Scientist: Which surface of the target does this nanobody cover?

Colleague: The target is a thioredoxin family protein from Microbacteriaceae, and the binder covers a helical face and the strands beside it. The structures and binding outcomes here are all computational estimates, and none has been measured.

Scientist: Both chains are numbered sequentially, without an antibody numbering scheme.

The target is: MATIELLHIAGCPNSELTLVRLQRAVDNAMPSNTLITSTVVDSAETAAQVPFAGSPTILVDGVDLFPTDGRTTDLACRIYHTPNGPAGSPTQQQIEAALAAHG

The starting binder is: QVQLVESGGGLVQAGGSLRLSCAASGRLSSSYVMGWFRQAPGKEREFVAVVASSTGETDYAHSVKGRFTISRDNAKNTVYLQMNSLKPEDTAVYYCAVLMFGPDGLLRTYWGQGTQVTVSS

In silico complex, binder last:
């Protein structure tokens, strides 16, 4: 059973939208009632204890759904490369594709 | 508590337009997603469109993209849905929604009472 978690910081603007997109992607690609947890990363200590790569980070089974070259302990907002250019959230289609490839 | 007030529904001929509005009040967090879902008779409620309060970024269901436009007035915590080129399959009760994190870290959805949109052929 996959464990899905969104890591976010309160100061970054796209966590809610990302979670909406993630929920829709999970509903389309995974069993009904799959739960997504979210975790506020509120310190550098907390960031160091998870594979955080900026807010938001999406984990499936503890692994970043969008692997990057590095983790960070900085409480920073993440940039995703999308077909529409750099953004603070992956697109719905990117999340769906990443979930399908995971599985 | 969050209260949502929708308006703007009604009856329209196919090809016509309607503009829905929804004002949110109450205990809103500093960041939230607001938008519209709809439910046709005998079907499950489905996503239509959302906008992020902080960035203005939007998402649309495939079935409405290019025909519907969501917009926002953050000073009034209000969103609008401009619905153009309406089709009979757009007939549904349209529900305004606010989505924001609760204290438990889960995304919570707050719903309005809904407004009927009926598109005649």
């Amino acid at each position: 059973m996959a464990t899905i978690e969104l890591l976010h910081i309160a100061g970054c603007p796209n966590s809610e939208l990302t979670l909406v997109r993630l929920q829709r992607a999970v509903d389309n690609a995974m069993p009904s009632n799959t739960l997504i947890t979210s975790t506020v990363v509120d310190s550098a200590e907390t960031a160091a204890q998870v594979p955080f790569a900026g807010s938001p980070t999406i984990l499936v089974d503890g692994v970043d759904l969008f692997p990057t070259d590095g983790r960070t302990t900085d409480l920073a907002c993440r940039i995703y490369h999308t077909p529409n250019g750099p953004a603070g959230s992956p697109t719905q289609q990117q999340i769906e594709a990443a979930l399908a490839a995971h599985g | 508590q969050v209260q949502l007030v929708e308006s703007g529904g009604g009856l329209v001929q196919a090809g016509g337009s309607l503009r829905l509005s929804c004002a949110a009040s109450g205990r809103l967090s500093s960041s939230y997603v607001m938008g519209w879902f709809r439910q046709a008779p005998g079907k499950e409620r489905e996503f239509v469109a959302v906008v992020a309060s902080s960035t203005g970024e939007t998402d649309y269901a495939h079935s409405v993209k290019g025909r519907f436009t969501i917009s926002r007035d953050n000073a009034k915590n209000t969103v609008y849905l401009q619905m153009n080129s309406l089709k009979p399959e757009d007939t549904a009760v349209y529900y305004c929604a606010v989505l924001m994190f609760g204290p438990d870290g889960l995304l919570r959805t707050y719903w309005g009472q809904g407004t009927q949109v009926t598109v005649s052929s």

Where do they meet?

Colleague: In CDR1, binder S31 hydrogen-bonds to target E16, and V33 rests against target E16 and L17. In CDR2, E57 and D59 form salt bridges to target R21, with D59 also reaching R24. In CDR3, F101 and L107 lie against target E16 and L19.

Scientist: Is a candidate with E57L and G105N predicted to bind better?

Colleague: No, about the same. Binder L57 still touches target L17 but cannot pair with R21, while N105 bonds to target S38 through the backbone, as glycine did. The pose shifts, trading some contacts for others. The starting design remains the running best.

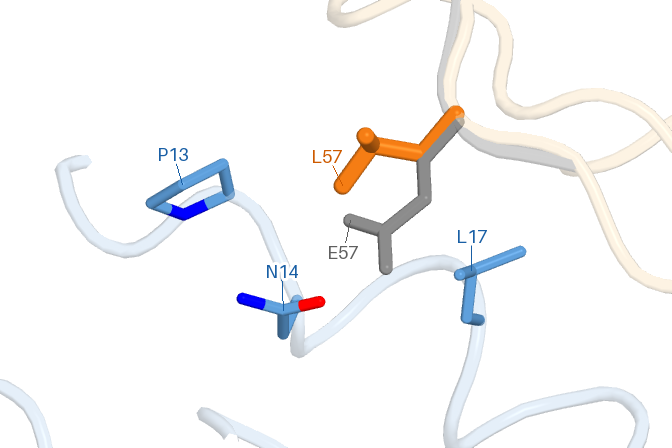
E57L near target P13, N14 and L17, with the old binder overlaid on the new pose; old side chains are gray, new ones orange and target residues blue. These views use one predicted model apiece and draw its polar contacts as dashes; the text follows the consensus of the predictions, so the two can differ.

Scientist: Do V33A and L106P improve affinity?

Colleague: Predicted affinity drops sharply, and no reliable pose emerges. Alanine offers less to target E16 and L17 than valine, and proline may distort CDR3 near target S38. Either could be responsible.

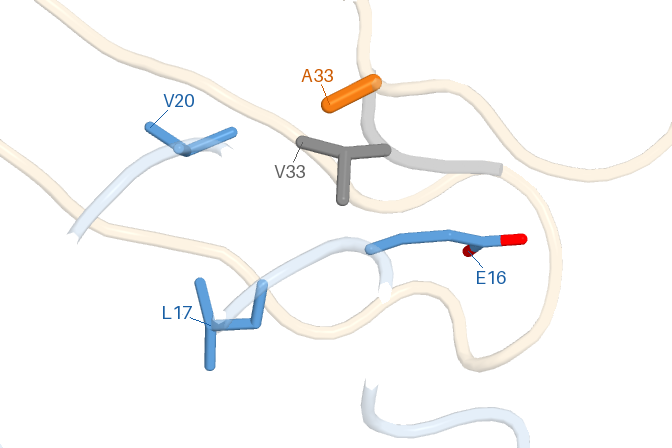
V33A with target E16, L17 and V20.

Scientist: How would you classify Y32H with T55S?

Colleague: As affinity-enhancing in the prediction, so this becomes the running best. Binder position 32 only grazes target E16, and position 55 only grazes target N14, both before and after. The contacts don't explain the gain.

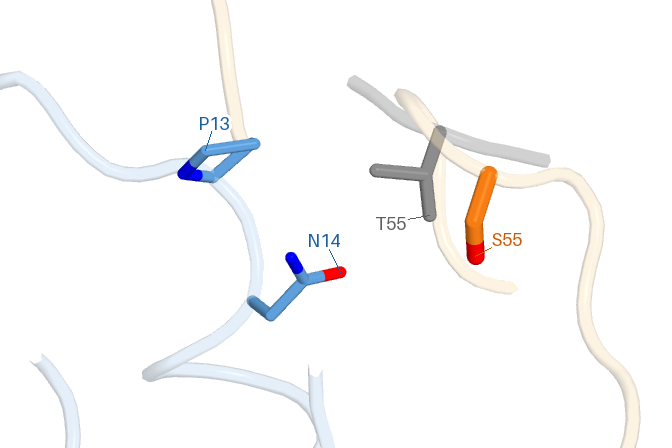
T55S beside target P13 and N14.

Scientist: Is L99R with F101W likely to gain or lose affinity?

Colleague: Likely to lose a great deal, with no dependable pose. Binder F101 sits against target H8, S15, E16 and L19, where tryptophan may be too bulky. L99 skims target E16 and V20, and arginine would bring charge beside that valine.

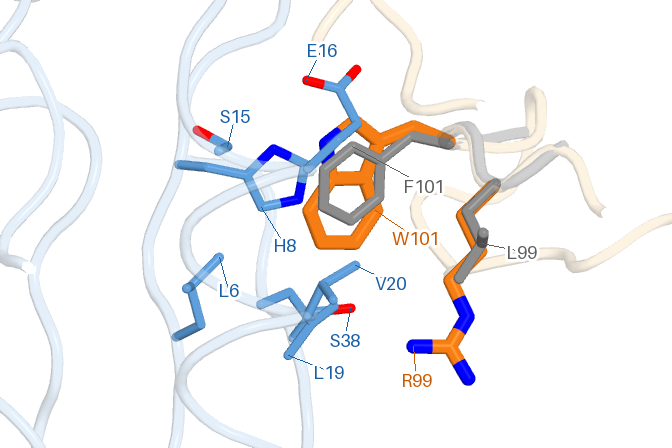
F101W and L99R overlaid on the earlier pose, near target H8, E16, L19 and V20.

Scientist: Does E57L alone make a better binder?

Colleague: No, it is predicted to be worse. The binder shifts, and leucine meets target P13 and N14, whereas glutamate touched L17 and paired with R21. Losing that charge pair plausibly matters in this design.

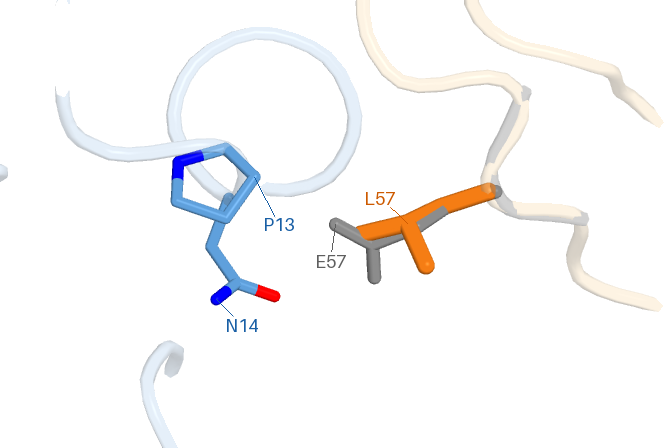
E57L near target P13 and N14, with the old binder overlaid on the new pose.

Scientist: Tell me whether F101Q and L107M improve affinity.

Colleague: Computed affinity falls steeply, and the binder has no convincing placement. Both original side chains cover target E16 and L19. Polar glutamine and flexible methionine may cover them less well, though their effects can't be separated.

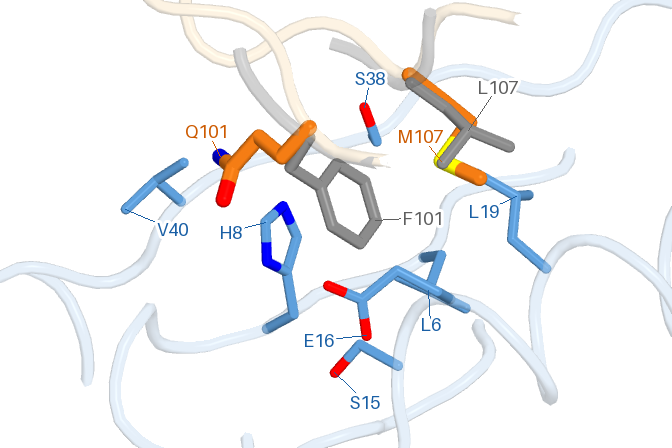
F101Q and L107M overlaid on the earlier pose, near target H8, E16 and L19.

Scientist: Is S31D with V33A enhancing, reducing or neutral?

Colleague: Strongly affinity-reducing, as modelled. Binder S31 hydrogen-bonds to target E16 and the P13 backbone, whereas aspartate puts a negative charge beside E16, probably repelling it. A33 hardly reaches E16 and leaves L17. The pose moves, and binder E57 loses its salt bridge.

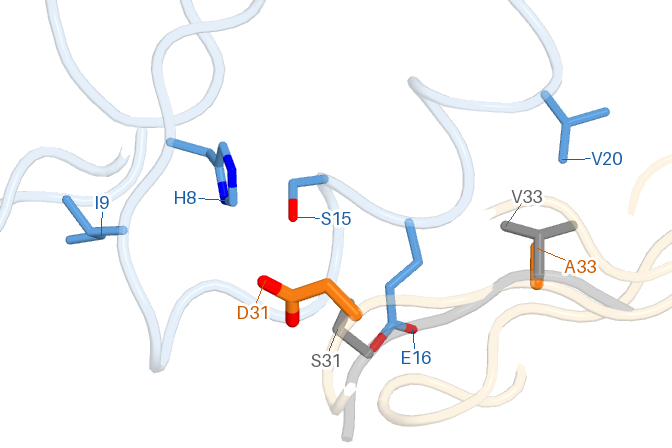
S31D and V33A near target S15, E16 and V20, with the old binder overlaid on the new pose.

Scientist: Would S31R with L106F gain or lose?

Colleague: It is expected to lose heavily, with no trustworthy pose. Arginine might complement target E16, but it may be too large for serine's place beside P13. Phenylalanine also adds bulk where binder L106 just brushes target S38.

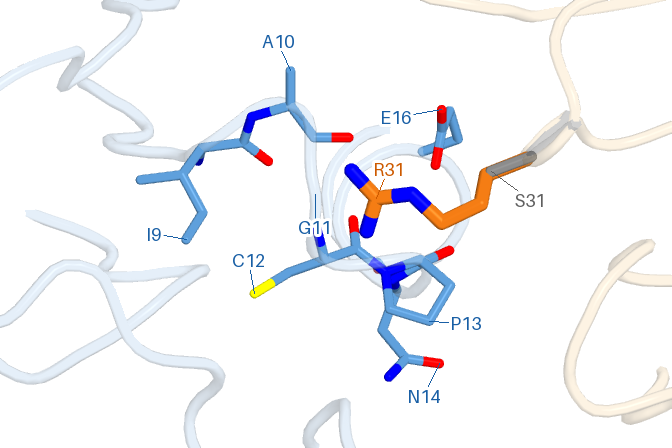
S31R overlaid on the earlier pose, near target P13, N14 and E16.

Scientist: Is the D59S candidate the better binder?

Colleague: No, it is predicted to be far worse, without a credible pose. Binder D59 forms salt bridges with target R21 and R24, which neutral serine cannot do. This mutation comes alone, so the acid appears important.

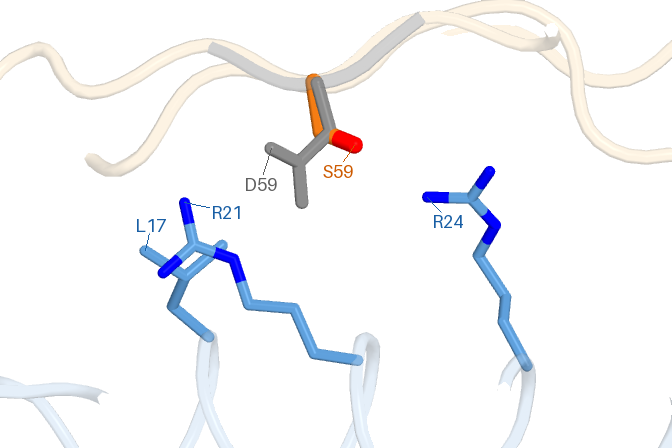
D59S overlaid on the earlier pose, with target L17, R21 and R24.

Scientist: Does F101Y raise affinity?

Colleague: No, predicted affinity plunges, and the placement is uncertain. Tyrosine adds only a hydroxyl to the ring lying against target H8, S15, E16 and L19. That suggests a snug site with little tolerance for extra size or polarity.

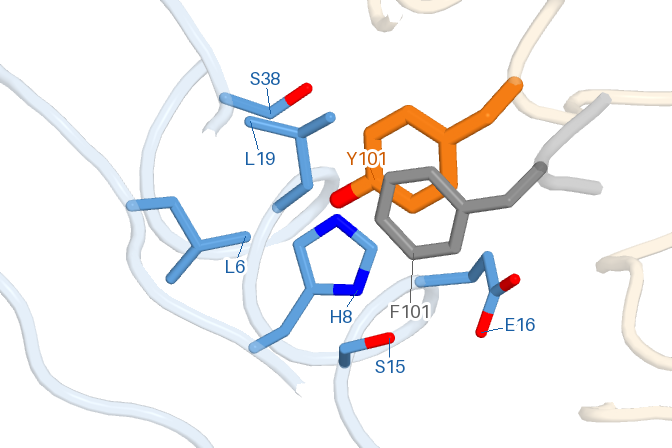
F101Y among target H8, S15, E16 and L19.

Scientist: How does L106I classify?

Colleague: As strongly affinity-enhancing by prediction, and it becomes the running best. Leucine scarcely meets target S38, but isoleucine nestles against target L35. The pose shifts, bringing binder V33 and V50 onto target V20, and A52 onto E16. The E57 salt bridge to R21 and the D59 bridge to R24 are lost, so better nonpolar packing seems to outweigh them.

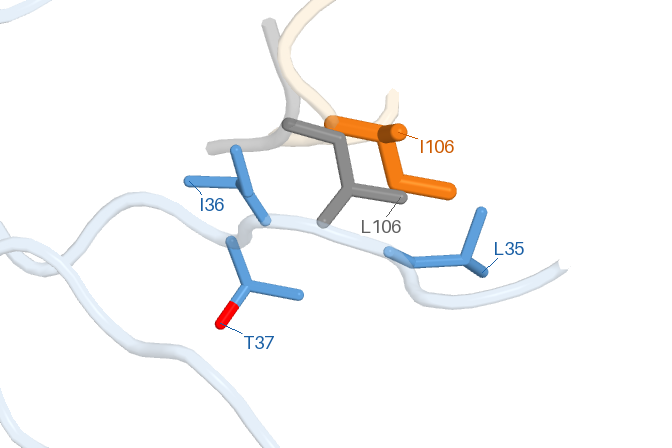
L106I beside target L35, I36 and T37, with the old binder overlaid on the new pose.

Scientist: Are V33R and S53Y likely to gain or lose affinity?

Colleague: Likely to lose a lot, and no clear pose is found. Binder V33 now fits against target E16, L17 and V20, while S53 hydrogen-bonds to E16. Much larger side chains probably crowd this close approach to the helix.

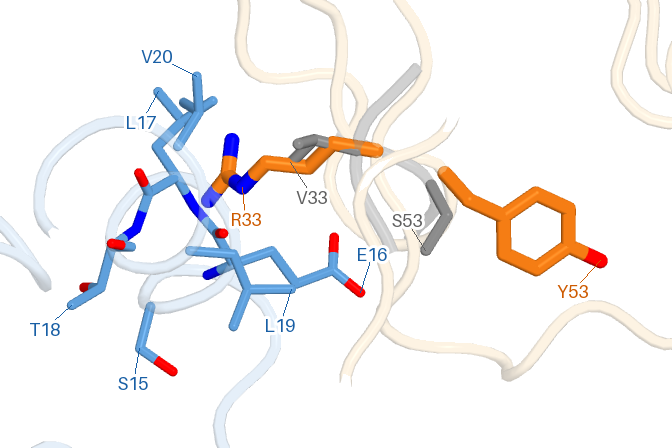
V33R and S53Y overlaid on the earlier pose, near target E16, L17 and V20.

Scientist: Is D59L with L99Y predicted to bind better?

Colleague: No, much worse. Binder Y99 keeps leucine's contacts with target V20 and Q23 and adds L19, but L59 gives up the salt bridge to target R21. Given D59S, the missing acid is my suspect, though tyrosine may contribute.

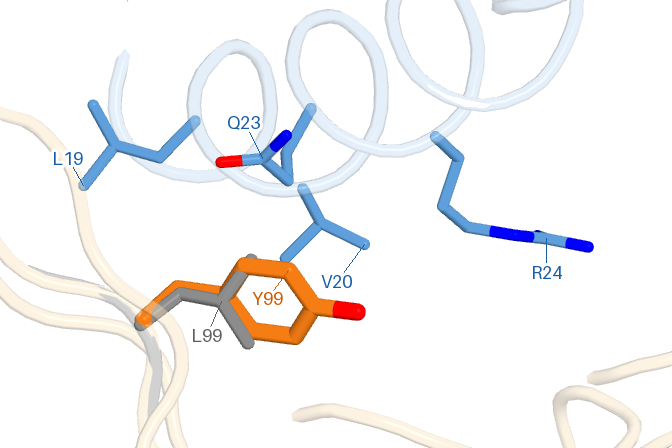
L99Y with target L19, V20, Q23 and R24.

Scientist: What about affinity with V33L and E57N?

Colleague: It is computed to drop severely, leaving no reliable pose. Leucine may overfill valine's space against target E16, L17 and V20. Asparagine is also shorter than binder E57, which leans on target L17, so the cause is unresolved.

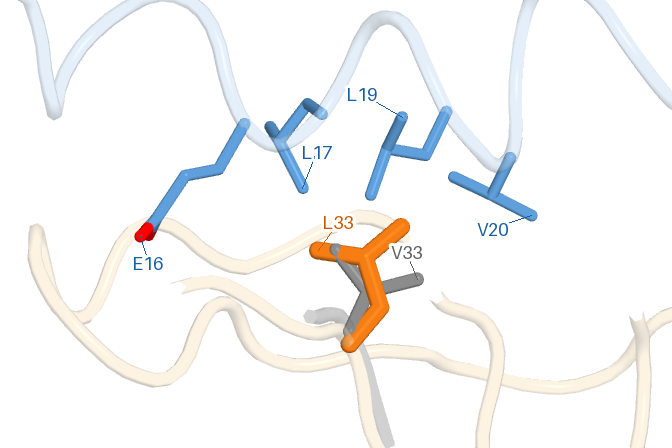
V33L overlaid on the earlier pose, near target E16, L17 and V20.

Scientist: Where do you place S31A with S54E?

Colleague: It is predicted to be affinity-reducing. Binder A31 loses serine's hydrogen bond to target E16. E54 keeps a backbone bond to E16 but replaces a hydrogen-bonding hydroxyl with a like charge. Both plausibly hurt.

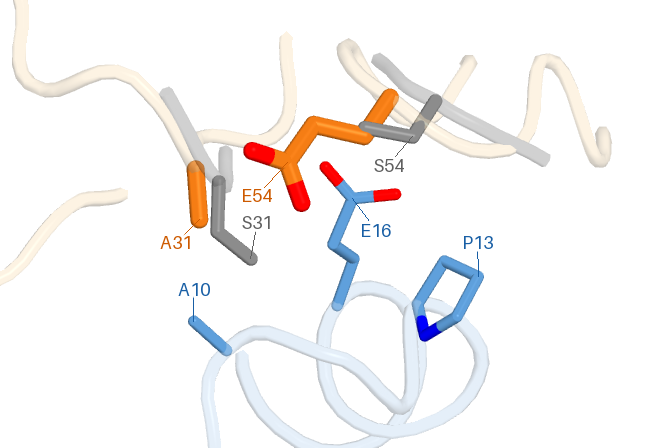
S54E and S31A near target A10, P13 and E16.

Scientist: Would E57L gain or lose on the current running best?

Colleague: Probably neither; predicted affinity holds, and the mutation is not kept. Leucine retains target L17 and adds N14. Binder E57 has no salt bridge to lose in this pose, which may explain why the same mutation cost more earlier.

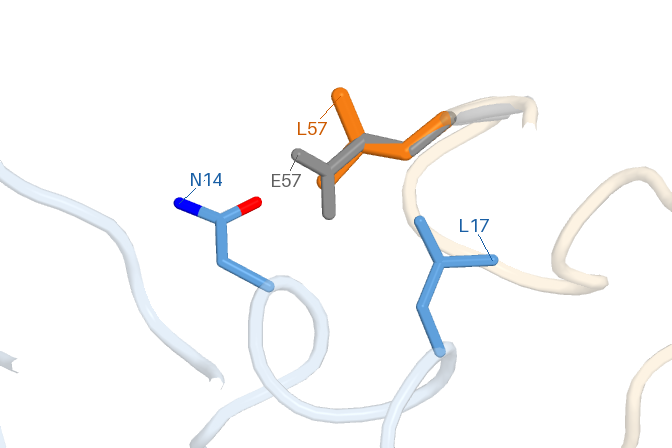
E57L with target N14 and L17.

Scientist: Is I106A a better binder?

Colleague: No, far worse in the prediction. Alanine loses target L35 and only grazes S38. The pose shifts, binder V33 and V50 leave target V20, and the E57 salt bridge returns. This near reversal suggests that isoleucine holds the newer arrangement in place.

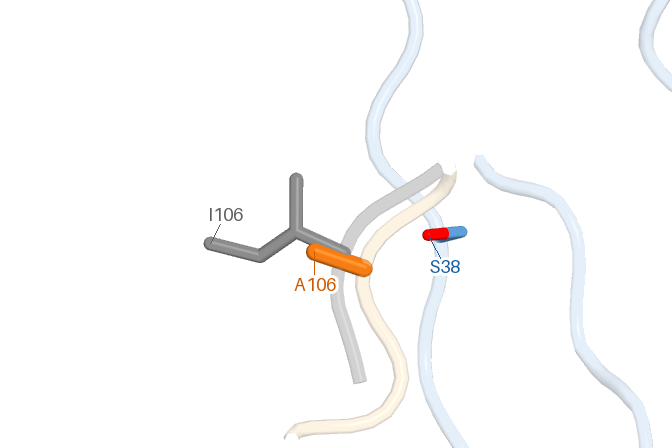
I106A near target S38, with the old binder overlaid on the new pose.

Scientist: Do S31M and G105N improve affinity?

Colleague: Yes, predicted affinity improves, making this the running best. Binder M31 exchanges serine's hydrogen bond to target E16 for packing against H8, E16 and L19. N105 preserves the backbone bond to target S38. The new contacts point toward methionine, but neither mutation is tested alone.

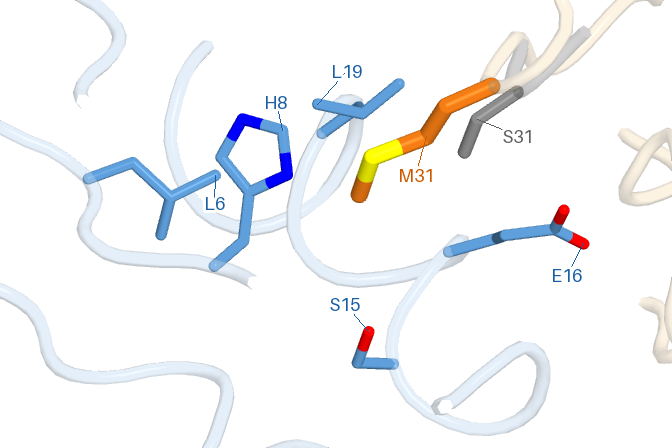
S31M with target H8, E16 and L19.

Scientist: Which design is best overall?

Colleague: That one, carrying S31M, Y32H, T55S, G105N and L106I. It has a confidently modelled interface and is predicted to bind far better than the start.

Its sequence is: QVQLVESGGGLVQAGGSLRLSCAASGRLSSMHVMGWFRQAPGKEREFVAVVASSSGETDYAHSVKGRFTISRDNAKNTVYLQMNSLKPEDTAVYYCAVLMFGPDNILRTYWGQGTQVTVSS

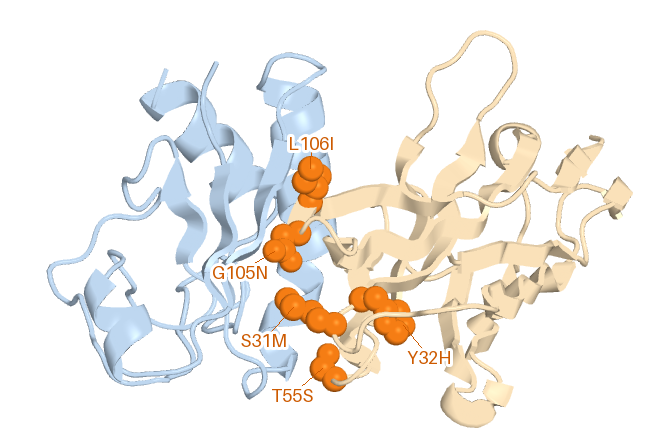
The final complex, with the target pale blue, the binder pale orange and side chains that differ from the start as orange spheres.

Scientist: So what does this target want from a binder?

Colleague: The predictions favor close nonpolar packing across its helix and strands. On the binder, that means isoleucine at 106 against target L35, valine at 33 against L17 and V20, and leucines at 99 and 107 against V20 and L19, respectively. Methionine suits 31 in the final pose. Phenylalanine is preferred at 101, where it ends up against target L6, L19 and the strand from I36 to S38, which also takes backbone bonds from binder 105 and 107.

For polar contacts, they favor small serines at binder 53 and 54 around target E16, and aspartate at 59 facing target R21. Binder 57 tolerates leucine once its salt bridge is gone. They argue against acids beside target E16, removing the charge at binder 59, shrinking 106, or replacing F101. Resizing V33 also looks risky, though that evidence comes only from paired mutations.